Biochemist: The target is the lipoprotein-releasing system ATP-binding protein LolD, from Pseudomonadota.

Target sequence: MVIKIENLDYAIRGKPLFEGFSLSVEAQSHHLLVGPSGSGKTTLINLVCGLLSPDHGEIRVAGENIAAASESGRDKIRRENIGMVFQTLRLVSALDLSANLLLAQRLARGSTDGSLIHSLLERLGIGHRARAKPHEMSQGEAQRAAIARALVTRPRLLIADEPTSSLDKSNARQVADLLLECAADYGVTLLIATHDDRLDPLFSNRIALTGPVAKVA

Starting binder: MSEERKRFIRIIIEVYREVKGDPSDEEVQSFVDFMLSLYFGYPYWDFAKSRKSEEKAKEYLRRLIREVF

Folding the sequences together gives this model.
């Protein structure tokens, strides 16, 4: 079980967003997290990552109880188990791509694996950009680099927040296919938060969020 | 944010500037953003609670930055 949520309660400014919410995500059971803006997608991601604490309930990531962990324990669970693909490129501008990946490995694991970096960049079709700095990469290359950064630490869970929202249909399909291929190749389970329904046919599992439990005026 | 998180950000900036000399604000911010993503390592959270631990965290960061750059 890569994610296990049991009876999660969480409110924002007194308005319940989750009440008795439960979820189980098994290894390789890739999930789309769908819903309109403000439905709680980012909040759920932050709860799973231990960046927010639930009001009640339990959250486990890769078997570790992240909701009950200390701040340093949550940090350890995140760096050991979770890779993130962010909407903004999170690479050090003064480092080339290979050095960025080496830095990510050192921070997550305390050691490096250059052969993994090489094979990962080749798998993602950006091996020729190994010595490129972030500003020297195209938008498509930067997206692949962001995926490489998320995977290079060997996470069990990869979370992507709106990874295709700025892309046309062809490129959105290519990114989704690449994520699924990498997930199979590297033994990673995907949780993809999106409102892009172009991804629906590629995934068998969905978590549909409808928004906060609030009074409608 | 917590005082511990604010102290961590100040240490990251201080050490990065120390090792890199005169980096641009954009370069500093890109390093801070990288460090604050999910890859921030165990030594900083545990070491930032005491002065001796803070100096160990700074030395770790200096060595890391020198090795990678």

Structural biologist: All structures and binding outcomes here are computed predictions, and none has been measured.

Biochemist: What does Phe40Pro/Asp46Arg do to the binder? Neither loop residue has a steady contact with the target.

Structural biologist: It gives a predicted gain and becomes the current lead. Pro40 packs against the target's Cys49, Ile82 and Met84, and its backbone hydrogen-bonds to Arg78, while Arg46 only grazes Asp75. The binder's Phe34, Ser37 and Tyr39 also gain contacts. Proline's rigid ring may settle the loop against the target, though either replacement could contribute.

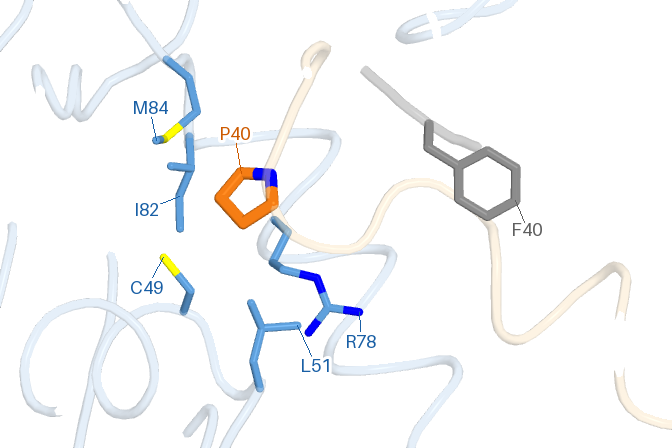
Phe40Pro near Cys49, Arg78, Ile82 and Met84, with the old side chain gray, the new one orange and target residues blue. Only one of the repeated predictions is pictured each time, with dashes for its possible hydrogen bonds; the discussion ignores those that don't recur across predictions.

Biochemist: And Phe34Met/Trp45Ser? Phe34, in helix 2, sits among the target's Leu91, Val92, Asn100, Leu103, Ala104, Leu107 and Arg149. Trp45 has no steady partner in the current lead.

Structural biologist: The predicted loss is large. Met34 no longer reaches Leu91 or Leu107, and Ser45 only brushes the target's Glu71 and Ser72. A flexible chain probably fills this mostly hydrophobic pocket less well than a flat ring.

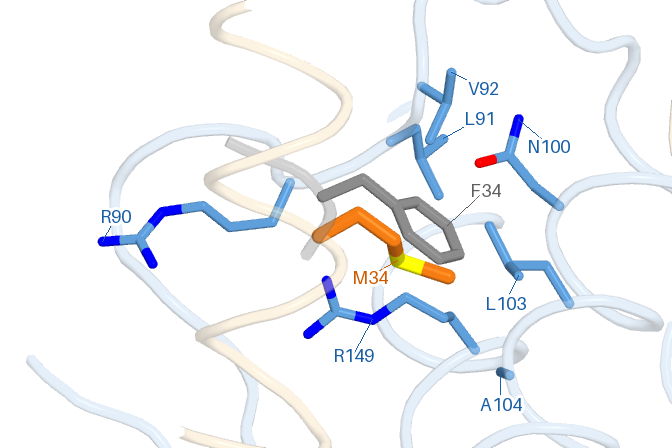
Phe34Met with the target's Leu91, Val92, Leu103 and Ala104.

Biochemist: What about Glu26Ser/Asp33Tyr? Glu26 hydrogen-bonds to the target's Ser93, and Asp33 lightly touches its Arg90.

Structural biologist: That variant ranks lower. Ser26 loses the bond, probably because it is too short, and Tyr33 offers no more contact than aspartate did.

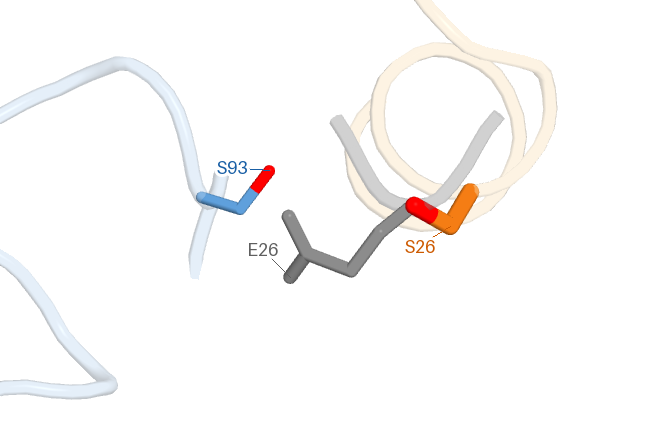
Glu26Ser beside the target's Ser93.

Biochemist: How does Leu38Asn/Glu67Arg fare? Leu38 rests on the target's Ala104 and Leu107, while Glu67, in helix 3, forms a salt bridge with its Arg106.

Structural biologist: It is computed to be unfavorable. Asn38 leaves those hydrophobic partners for Met84, and Arg67 puts a positive charge against Arg106. Lost packing and charge repulsion are both plausible causes.

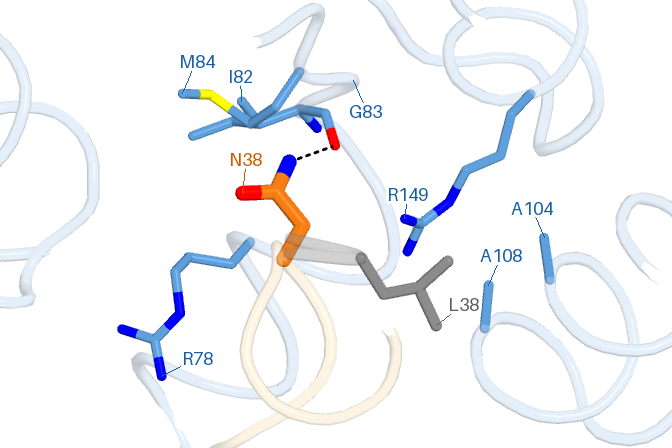
Leu38Asn with the target's Met84, Ala104 and Arg149.

Biochemist: And Pro40Phe/Tyr60Phe? Pro40 holds the loop contacts you described, and Tyr60 skims the target's Arg106 and Leu107.

Structural biologist: The predicted effect is negative. Phe40 finds no steady partner, and Phe60 only grazes Leu107. Since Arg46 is still present, this suggests that proline matters to the earlier gain, although Tyr60Phe clouds the comparison.

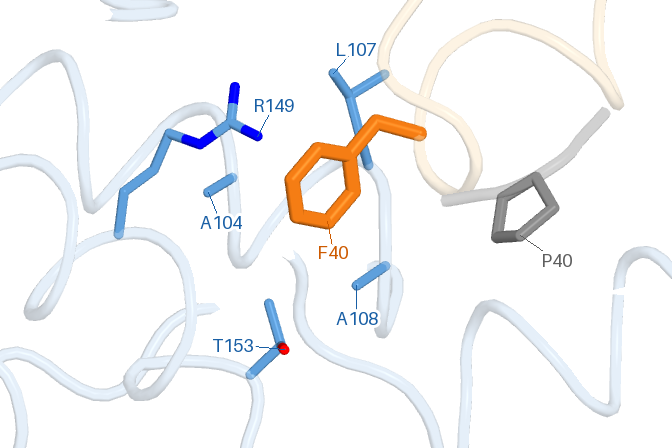
Pro40Phe with the target's Ala104, Leu107, Ala108 and Arg149.

Biochemist: What happens with Pro40Arg/Tyr42His? Besides that proline, it replaces a loop tyrosine that just reaches the target's Leu107.

Structural biologist: It is expected to reduce affinity. Arg40 keeps the backbone bond to Arg78 but loses the packing on Cys49, Ile82 and Met84. His42 packs on Leu107 and hydrogen-bonds to its backbone, which apparently does not compensate.

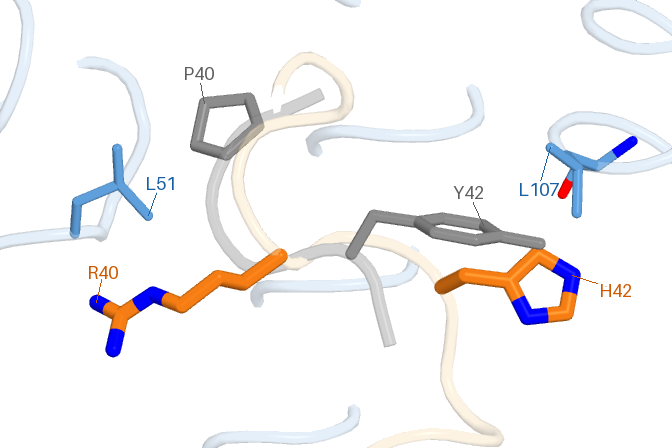
Pro40Arg and Tyr42His with the target's Leu51 and Leu107.

Biochemist: And Phe34Trp/Glu67Leu, which replaces the pocket phenylalanine and the salt-bridging glutamate?

Structural biologist: It ranks far lower, and the binder cannot be placed reliably, so there are no new contacts to read. Tryptophan may be too bulky for the pocket, and leucine cannot pair with the charge of the target's Arg106.

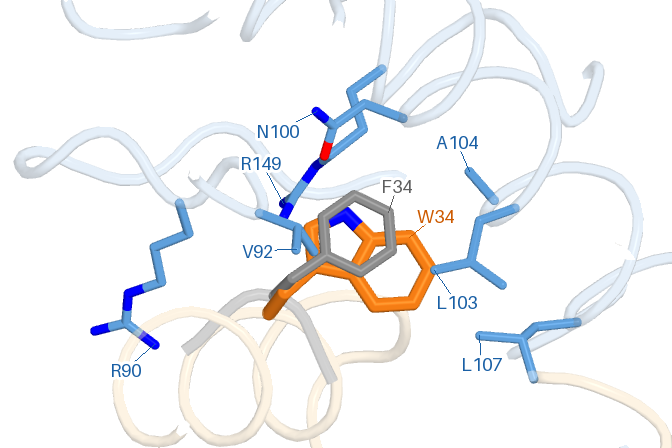
Phe34Trp with the target's Val92, Leu103, Leu107 and Arg149.

Biochemist: What about Phe31Leu/Glu67Leu? Phe31 lies against the target's Val92, and Glu67 pairs with Arg106.

Structural biologist: The predicted loss is large, with no trustworthy binding arrangement. Both variants carrying Leu67 fare badly, which casts suspicion on it, but the smaller side chain at 31 could also matter.

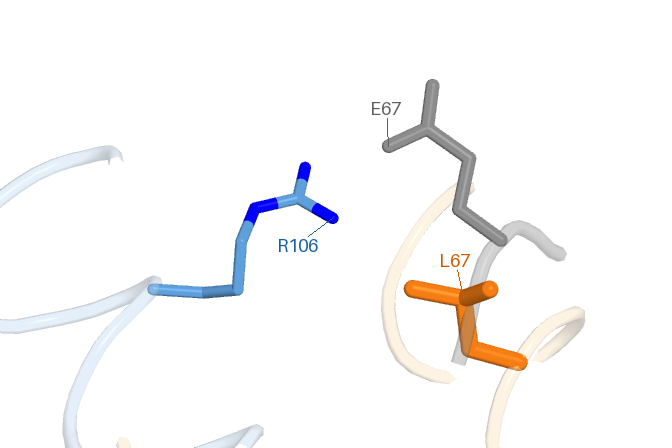
Glu67Leu beside the target's Arg106, overlaid on the earlier pose.

Biochemist: And Ser30Arg/Pro40Val? Ser30 packs on the target's Val92 and hydrogen-bonds to both the side chain and backbone of Ser93. Pro40 sits on Cys49, Ile82 and Met84.

Structural biologist: This is computed to be strongly unfavorable, and the binder's position is uncertain. Other variants lose Pro40 at less cost, so I suspect arginine is too large for the serine's close fit, though Val40 is not cleared.

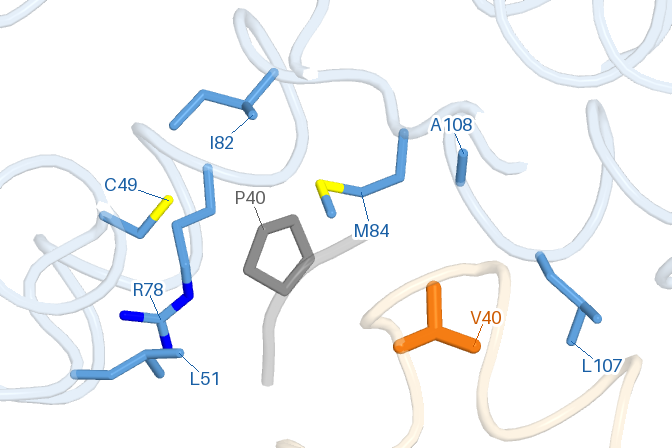
Pro40Val with the target's Cys49, Arg78, Ile82 and Met84, overlaid on the earlier pose.

Biochemist: How about Phe34Trp/Glu67Arg, again changing the pocket residue and the partner of the target's Arg106?

Structural biologist: The predicted effect is strongly negative, and no dependable complex emerges. Arg67 does less harm when paired with Asn38, which points toward Trp34 crowding the pocket.

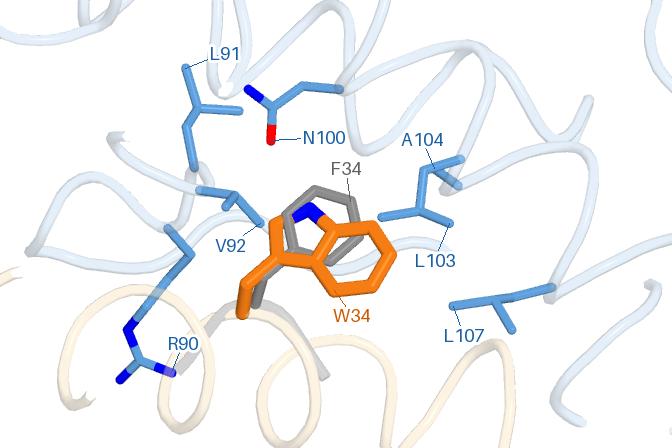
Phe34Trp with the target's Leu91, Val92, Leu103 and Leu107.

Biochemist: And Glu26Ser/Glu27Lys? Glu26 bonds to the target's Ser93, and Glu27 packs against its Ala94.

Structural biologist: It ranks much lower, and the placement is unreliable. Ser26 accompanies a milder loss when paired with Tyr33, so Lys27, or removing both negative charges together, may be responsible. The contacts do not show why.

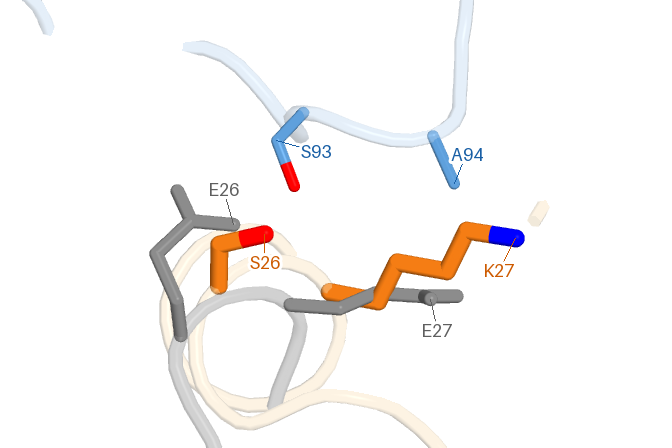
Glu27Lys and Glu26Ser beside the target's Ser93 and Ala94, overlaid on the earlier pose.

Biochemist: What does Glu27Met/Asp33Ser do? The old residues touch the target's Ala94 and, faintly, Arg90.

Structural biologist: It ranks about level, so the current lead stays. Met27 packs on Val92 as well as Ala94, Ser33 still grazes Arg90, and the binder's Glu26 touches Ser93 without its hydrogen bond. Neither 27 nor 33 seems to require an acid.

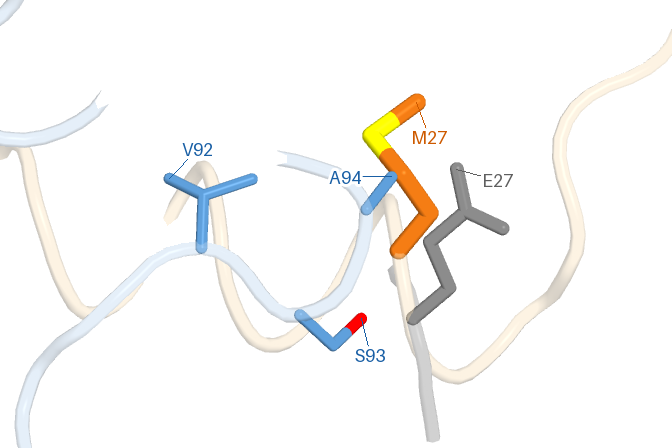
Glu27Met with the target's Val92, Ser93 and Ala94.

Biochemist: And Phe34Asp/Arg46Trp? Phe34 fills the pocket, while Arg46 brushes the target's Asp75.

Structural biologist: It is expected to reduce affinity sharply, and no credible complex is found. Burying a small, charged aspartate among leucines and valine is the likely problem, though Trp46 may add to it.

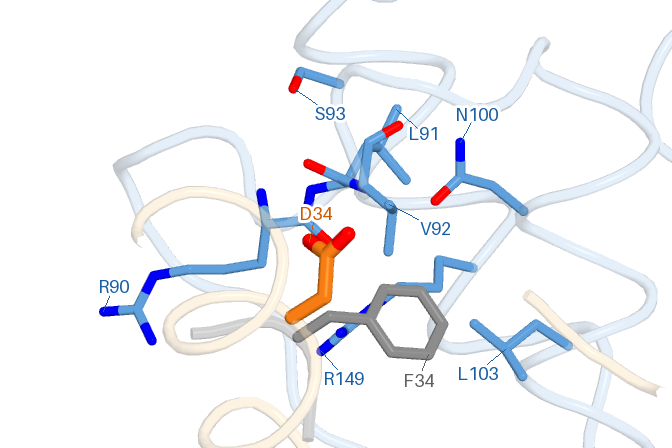
Phe34Asp with the target's Leu91, Val92, Leu103 and Arg149, overlaid on the earlier pose.

Biochemist: What about Phe47Glu/Val68Phe? Phe47, in the loop, has no steady contact, and Val68, in helix 3, packs on the target's Leu95 and Leu103.

Structural biologist: This brings a predicted gain and becomes the current lead. Phe68 gives up Leu95 but spans Leu102, Leu103 and Arg106, so the larger ring probably covers that helix better. Glu47 only grazes the target's Ser72, yet the binder's neighboring Arg46 now forms salt bridges with Glu71 and Asp75. Either replacement could be helping.

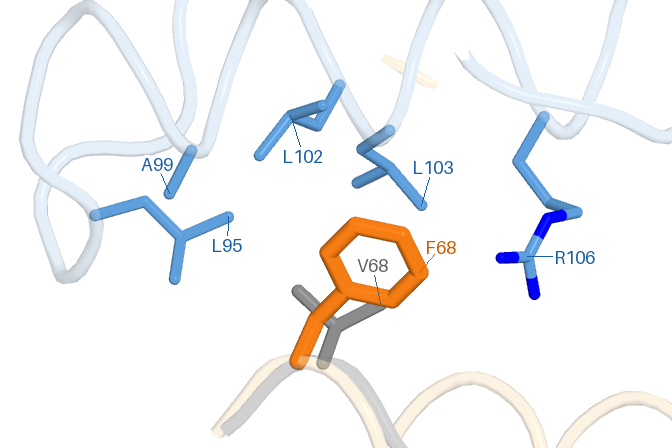
Val68Phe with the target's Leu95, Leu102, Leu103 and Arg106.

Biochemist: And Lys56Ala/Phe69His? Lys56 has no steady contact, while the terminal Phe69 covers the target's Val92, Ala94 and Leu95.

Structural biologist: The result is a predicted loss. Ala56 makes no steady contact either, and His69 keeps only Leu95. A smaller, more polar ring probably suits this hydrophobic patch less well, even though the binder's Phe68 now reaches Leu95.

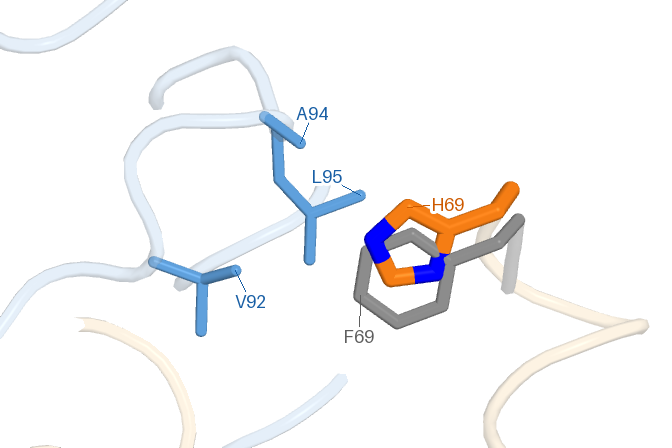
Phe69His with the target's Val92, Ala94 and Leu95.

Biochemist: How does Phe34His/Phe69Met fare, replacing the rings in the pocket and on that patch?

Structural biologist: It ranks far lower. His34 hydrogen-bonds to the target's Arg149 and the backbone of Arg90, but loses Leu91, Ala104 and Leu107, while Met69 loses Ala94. The new polar bonds seem a poor exchange for hydrophobic packing.

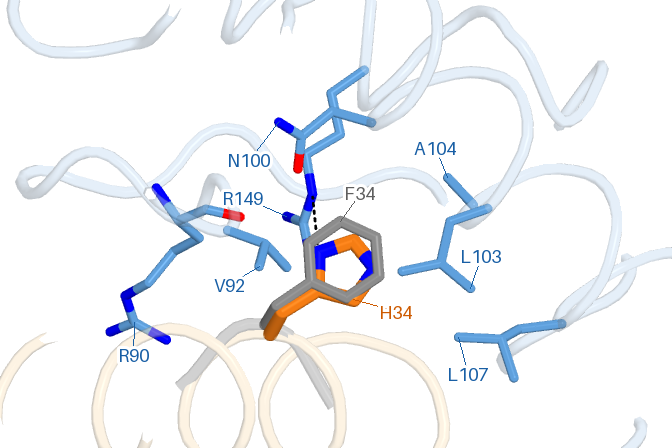
Phe34His with the target's Arg90, Val92, Leu103 and Arg149.

Biochemist: Which design is best overall?

Structural biologist: The one carrying Phe40Pro/Asp46Arg/Phe47Glu/Val68Phe. It ranks higher than the start, and its interface is predicted with confidence. In this complex, Pro40 packs on the target's Leu51 instead of its earlier partners.

Final binder: MSEERKRFIRIIIEVYREVKGDPSDEEVQSFVDFMLSLYPGYPYWREAKSRKSEEKAKEYLRRLIREFF

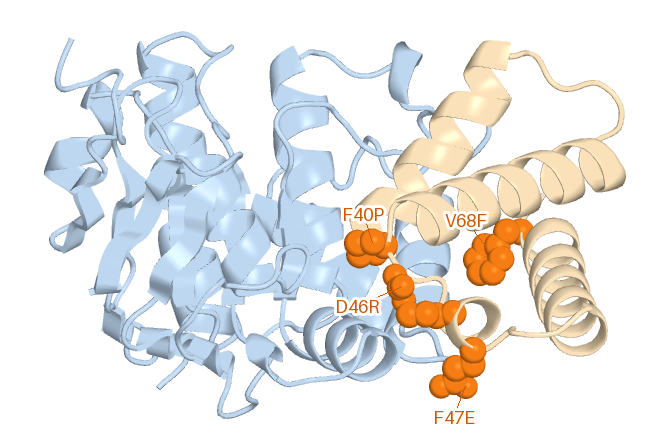
The whole final complex, with the target pale blue, the binder pale orange and side chains that differ from the start as orange spheres.

Biochemist: So what does this target want from a binder?

Structural biologist: The predictions favor a hydrophobic center, although replacements always come in pairs, so individual roles are inferred. Phenylalanine at binder position 34 fills the pocket lined by the target's Leu91, Val92, Leu103, Ala104 and Leu107. Phe31 and Leu38 flank it, Phe68 covers the target's Leu102 and Leu103, and Phe69 covers its Val92 to Leu95 loop.

Around that center, they favor a small hydrogen-bonding serine at 30 for the target's Ser93, glutamate at 67 for its Arg106, and proline at 40. Arg46, with Glu47 beside it, suits the target's acidic Glu71 and Asp75. Positions 27 and 33 allow some freedom. The predictions argue against lysine at 27, a bulky residue at 30, losing the negative charge at 67, polar residues at 38 or 69, and above all a larger, more flexible or polar substitute for Phe34.